Fitting a nanobody to a NUMOD4 domain

How does a binder cover exposed aromatic rings when charged and polar groups lie right beside them? The rings invite nonpolar company, while their neighbors need water or a hydrogen-bonding partner. That is the problem posed by a patch of strands and loops on the NUMOD4 domain-containing protein of Clostridium botulinum.

The target sequence is: MNEIWKEIDGFRNIYYISNLGRVLSFKKIKNGKVMQGTIDKDGYMQVGLTNKKGKKFKKKIHRLVTKVFIPNPNNLPQVNHIDGNKLNNNINNL

The starting nanobody is: DVQLQASGGGSVQAGGSLRLSCVASQNISIFKYIGWYRQVPGSQRERVALIWSGGELYAGSVEGRFTISRDNAKNSIYLQMNNLKPEDSAVYYCRATGSSSYWGQGTQVTVSS

All structures here are computed, as is every verdict on whether a swap strengthens, weakens or preserves binding; nothing is measured. Numbering runs sequentially along each chain and follows no antibody scheme.

At the outset, the binder's second variable loop, CDR2, meets the target's rings: L50 lies against F26, W52 against W5, and L57 against Y16 and F26. From the binder's framework, E46 forms a salt bridge with target R12, while R47 and G60 hydrogen-bond to target N13 and E7, respectively. Each mutant is built on the running best and compared with it, beginning with this design.

What does W52→Y do in CDR2? The modelled interaction gets weaker. The tryptophan rests against target W5, and with tyrosine the nanobody can no longer be placed reliably. The smaller ring may cover too little of this nonpolar surface.

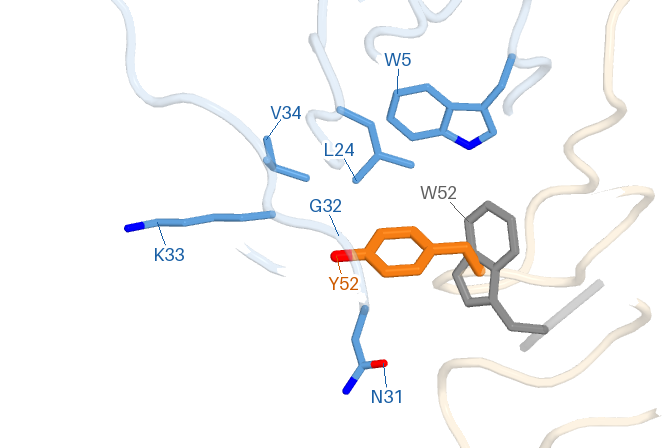
W52→Y, with the old side chain in gray, the new one in orange, and target residues including W5, L24 and V34 in blue. Dashes in these pictures mark polar contacts in a single prediction; only those that persist from model to model count as bonds in the text.

How about T97→N, in CDR3? This swap is predicted to be harmful. Threonine only grazes target N31, and although asparagine could in principle pair with that amide, the mutant yields no dependable complex. So light a contact does little to explain the loss.

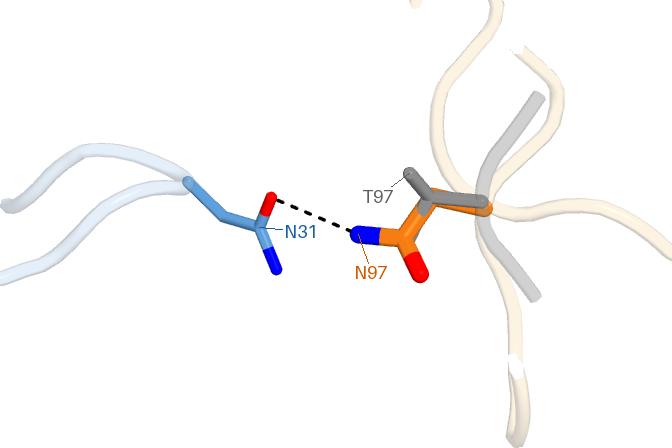
T97→N beside target N31.

What happens with Y58→N, in CDR2? The modelled interaction gets much weaker. Tyrosine sits at the fringe of target E7 and Y16, yet replacing it with a short amide leaves the binding arrangement uncertain. Its side chain may help support the binder's own loop.

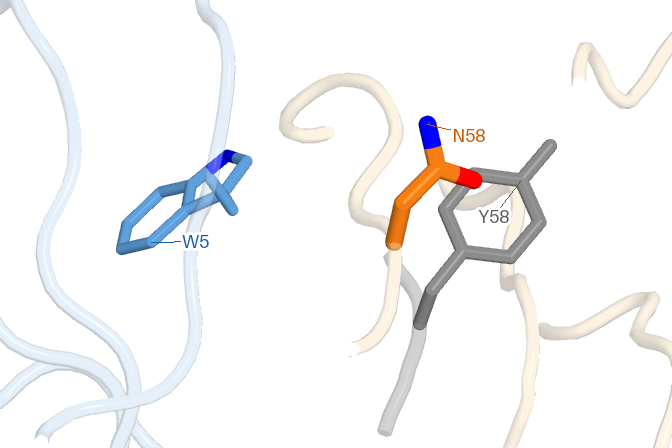
Y58→N, shown with target W5.

How does E56→L + A59→K + R95→L fare? It is computed to be strongly unfavorable. In CDR2, E56 skims target W5 and A59 skims target E7, N13 and Y16, while R95 in CDR3 just reaches target K30 and N31. All three swaps alter charge, but with no trustworthy model of the complex, none can be singled out.

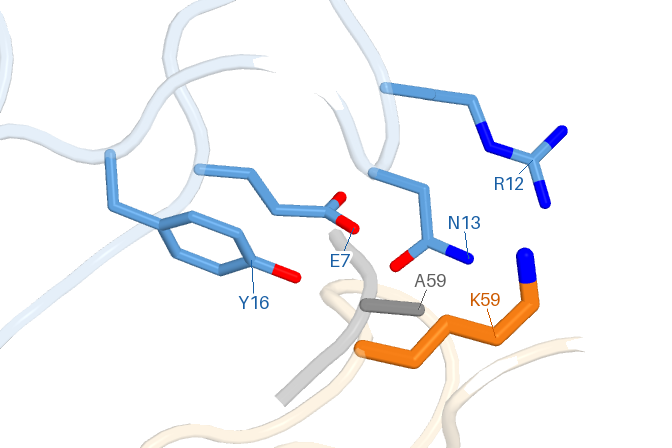
A59→K among target E7, R12, N13 and Y16.

And G54→A + L57→E + Y58→S, all within CDR2? The combination is predicted to be very harmful, and its placement is unclear. It adds a methyl group near target W5, shrinks residue 58, and puts a carboxylate where leucine meets target Y16 and F26. Burying charge against rings is usually costly, though any of these swaps could contribute.

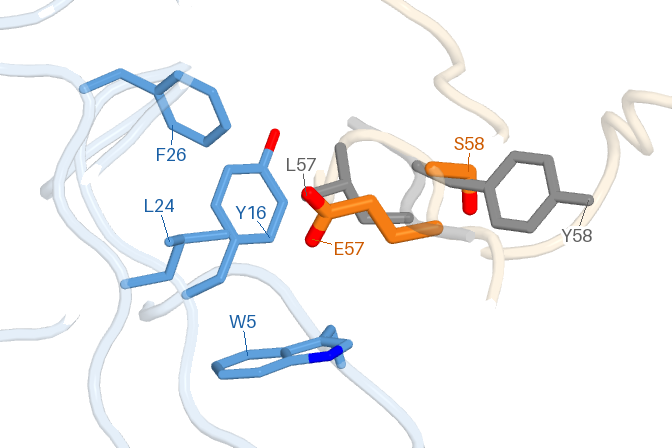
L57→E + Y58→S laid onto the earlier design's pose, with target W5, Y16, L24 and F26.

What does Y58→R change? It is predicted to be harmless but offers no gain, so the starting design remains the running best. Arginine brushes target E7 and Y16 just as tyrosine does. A ring seems dispensable here, perhaps because arginine's hydrocarbon stem can stand in for it.

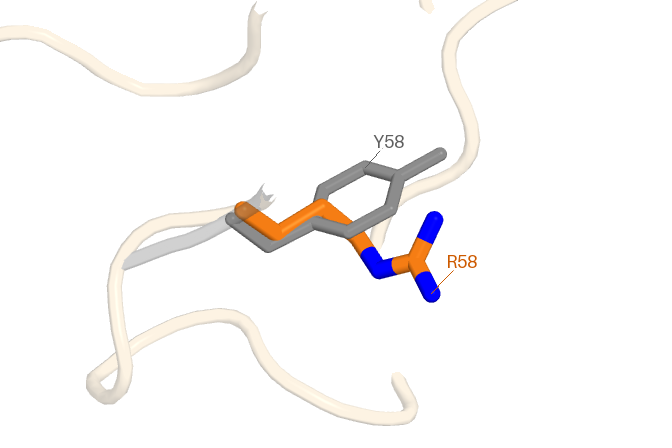
Y58→R, with no target residue near enough to be drawn.

What comes of Y33→T + E56→F + A59→W? The modelled interaction gets far weaker. The CDR1 tyrosine that leans on target N31 is gone, and two lightly engaged CDR2 positions acquire large rings. Lost packing and crowding are both plausible, but no reliable structure emerges to tell them apart.

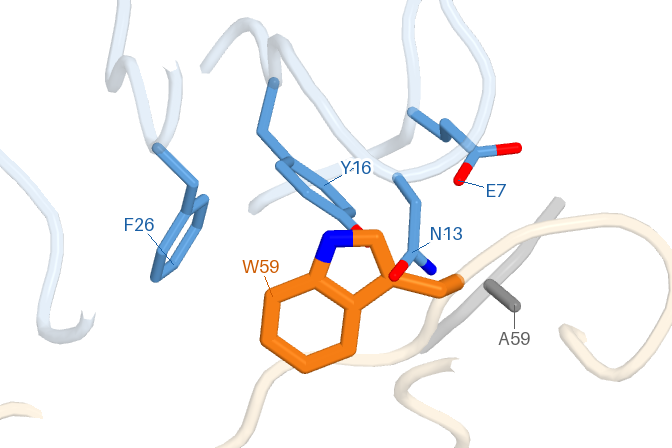
A59→W laid onto the earlier design's pose, with target E7, N13, Y16 and F26.

What about G55→S, in CDR2? The modelled interaction gets much stronger, and this mutant becomes the running best. Glycine has no consistent partner, whereas serine just reaches target E3 and W5. The backbone of binder Y58 also gains a hydrogen bond to target Y16. Since the direct contact is so light, serine may act by limiting the loop's flexibility and settling it against the target's strands.

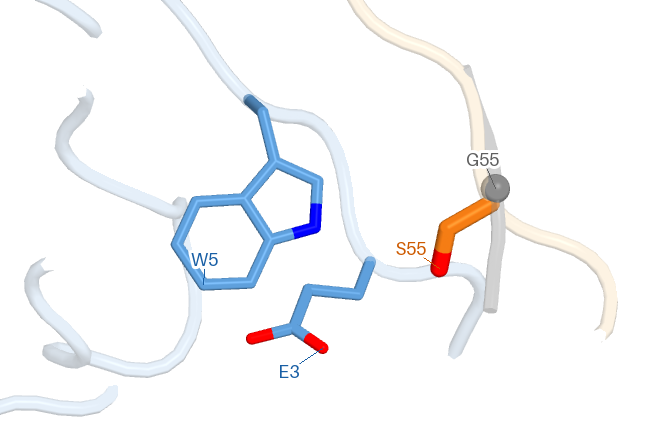
G55→S next to target E3 and W5.

With S55 in place, what does A59→N do? The computed effect is neutral, and alanine stays. Asparagine makes fuller contact with target N13, and binder R47 gains a hydrogen bond to the same residue. Meanwhile target R12 loses both its salt bridge with binder E46 and its closeness to the like-charged binder R38. The gains and losses appear to cancel.

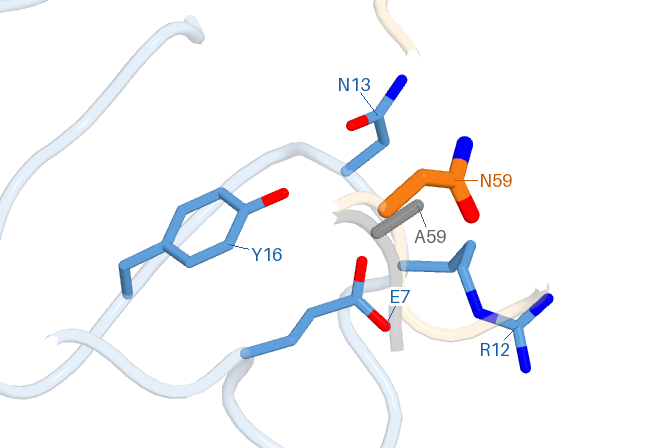
A59→N with target E7, R12, N13 and Y16.

How does E56→Y turn out? It is computed to be strongly unfavorable. Where glutamate only skims target W5, tyrosine lies against target N2 and I4, and its backbone hydrogen-bonds to those of target E3 and W5. Binder S55 also bonds to W5. However, the hydrogen bonds from binder Y58 to target Y16 and from binder R95 to target N31 disappear. The new contacts may pull the nanobody out of a better overall fit.

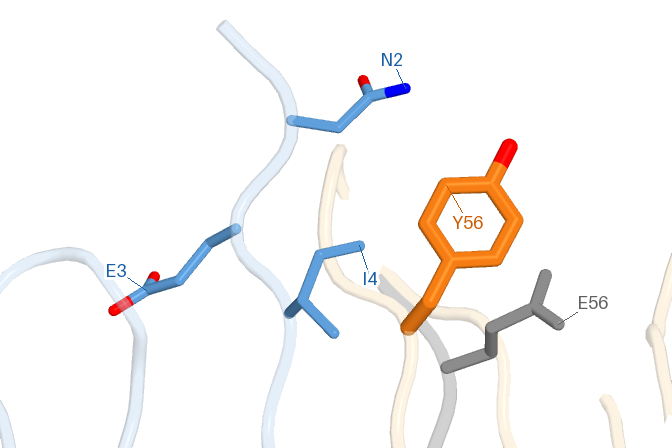
E56→Y alongside target N2, E3 and I4.

What is the effect of W52→Y + L57→I + T97→N? The set is predicted to be harmful. Residue 52 keeps target L24 but loses W5, and residue 57 keeps target Y16 while trading F26 for W5. Binder N97 sits closer against target N31, and binder R47 engages target N13 more fully, but the backbone bond from Y58 to target Y16 goes. The swaps at 52 and 97 were each unfavorable alone in the starting design, so either may contribute.

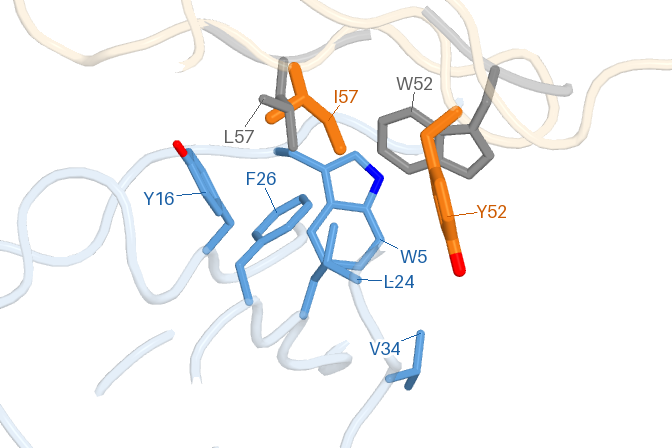
L57→I + W52→Y with target W5, Y16, L24, F26 and V34.

Where does Y58→Q lead? The modelled interaction gets much weaker. The running best bonds to target Y16 through this residue's backbone, which glutamine also has, yet the mutant finds no convincing placement. Both amides have now fared badly where arginine is tolerated, suggesting that the position needs more hydrocarbon than they supply.

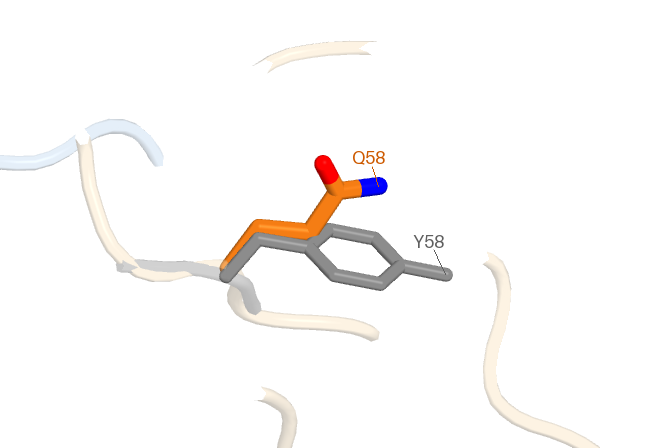
Y58→Q, with no target residue within drawing range.

What does E56→P bring? It is predicted to be helpful and joins S55 in the running best. Proline touches target W5 as lightly as glutamate does, but binder W52 now also rests on target F26. Proline restricts the backbone, so it may hold CDR2 in a shape that presents the tryptophan better.

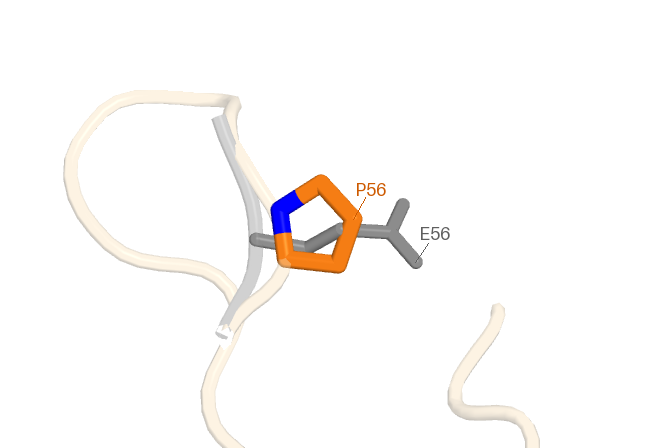
E56→P, with no target residue close enough to show.

How does the design respond to K32→T, in CDR1? The swap is computed to be highly unfavorable. Neither lysine nor threonine makes lasting contact with the target, so the contacts do not explain this result. An effect on loop shape or overall charge is possible.

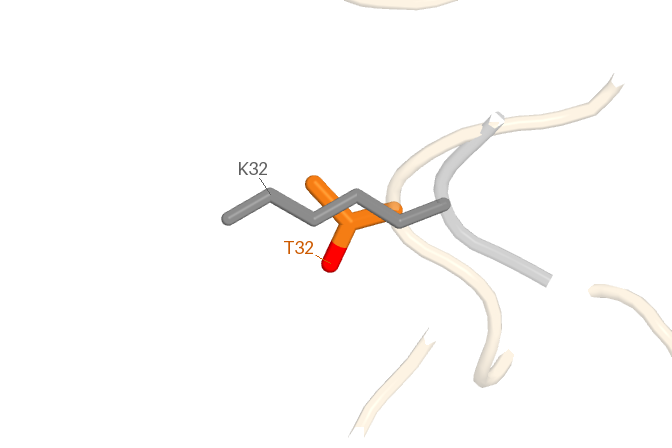
K32→T, with no target residue near enough to appear.

What follows from L50→V, in CDR2? The modelled interaction gets weaker. Leucine reaches target F26, while valine, one carbon shorter, has no regular partner. Binder W52 also loses F26, and the backbone of binder R47 loses its hydrogen bond to target N13. Leucine's reach seems to support the neighboring contacts as well as its own.

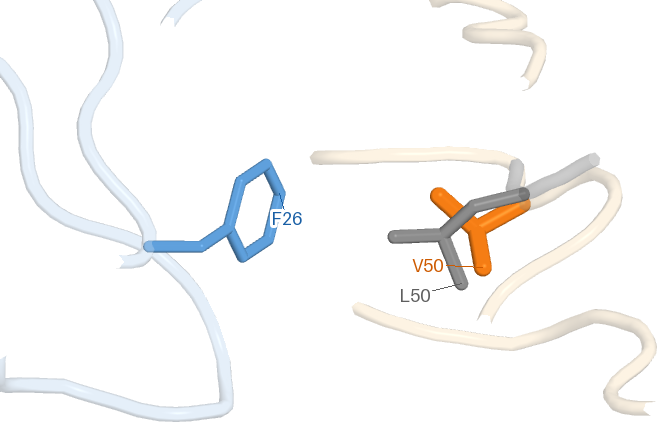
L50→V and target F26.

And the same substitution farther along, L57→V? It is predicted to be harmless, without displacing the running best. Valine keeps target W5 and Y16 but gives up F26. Binder S55 gains a hydrogen bond to the backbone of target E3, which may offset binder W52 and T97 slipping away from target F26 and N31.

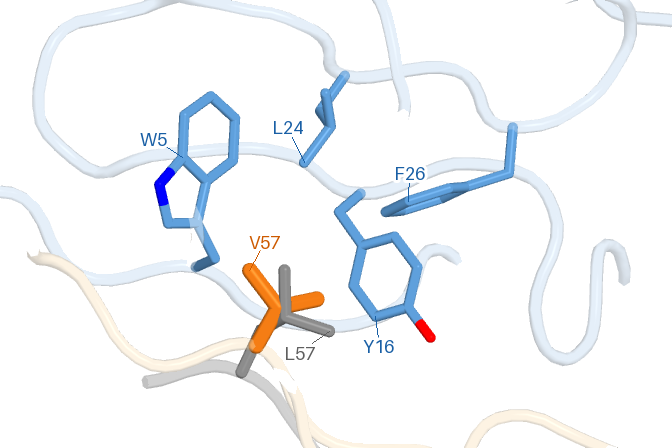
L57→V with target W5, Y16, L24 and F26.

What do K32→T + L57→V + T97→N do together? The modelled interaction gets far weaker. Residue 32 still has no stable target contact, V57 again holds target W5 and Y16 without F26, and N97 replaces packing against target N31 with a hydrogen bond. These contacts look unremarkable. The single mutants make K32→T the leading suspect, though T97→N may add to the cost.

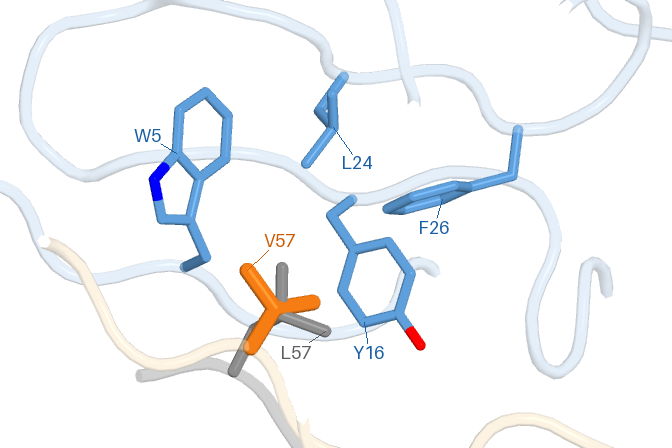
The L57→V swap of this triple mutant, with target W5, Y16, L24 and F26.

How does S55→M + L57→V + Y58→I compare? It is computed to be favorable and becomes the running best. Methionine lies against target E3 and W5, which serine only grazes. Valine keeps target W5 and Y16 and exchanges F26 for L24. Isoleucine merely brushes target Y16, without the backbone hydrogen bond, and binder W52 leaves target W5. The long, flexible methionine may take over covering that ring, but no mutant tests it alone, so the credit belongs to the set.

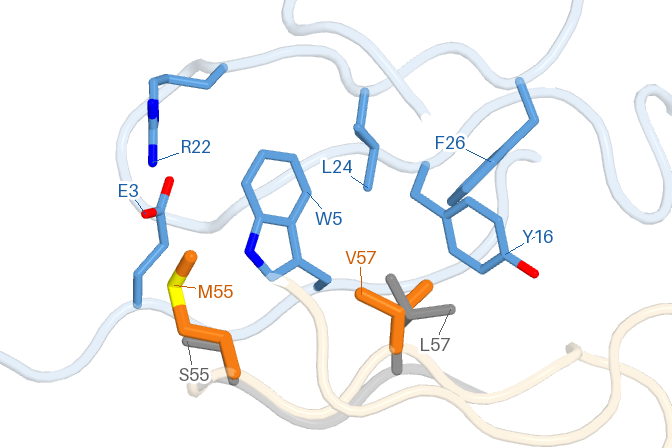
L57→V + S55→M with target E3, W5, Y16, R22, L24 and F26.

That mutant is the best overall. It carries G55→M + E56→P + L57→V + Y58→I relative to the start, and its modelled interaction is much stronger, with a confidently predicted interface.

Its sequence is: DVQLQASGGGSVQAGGSLRLSCVASQNISIFKYIGWYRQVPGSQRERVALIWSGMPVIAGSVEGRFTISRDNAKNSIYLQMNNLKPEDSAVYYCRATGSSSYWGQGTQVTVSS

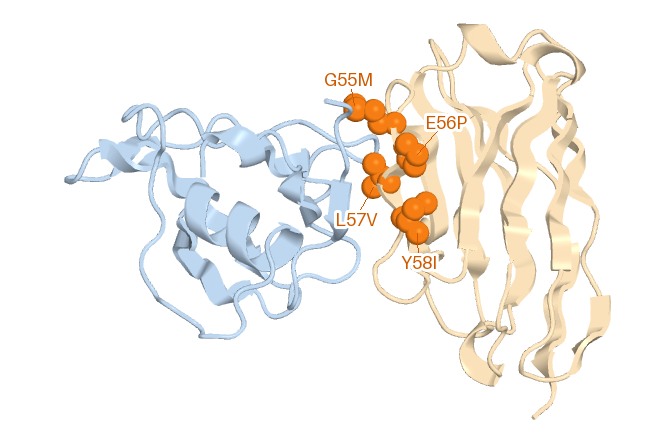
The whole final complex, with the target in pale blue, the binder in pale orange and the side chains that differ from the start as orange spheres.

For this target, the predictions favor a nonpolar CDR2 spread over the aromatic patch. Position 50 wants leucine's reach to target F26. Position 52 prefers tryptophan, which ends up against target L24, F26 and V34 and hydrogen-bonds to the backbone of target N31. Leucine or valine at 57 covers target W5 and Y16. Serine improves on glycine at 55, methionine works there alongside V57 and I58, and proline suits 56.

Around that core, the favored design keeps its framework links, from binder E46, R47 and G60 to target R12, N13 and E7, while binder Y33, R95 and T97 gather around target N31. The predictions argue against amides at 58, tyrosine at 52 or 56, valine at 50, asparagine at 97 and threonine at 32. Charge at 57 and bulk at 59 are also suspect, though they appear only in combinations. Above all, they favor a well-seated loop over extra contacts, and they call for care even with residues that hardly meet the target.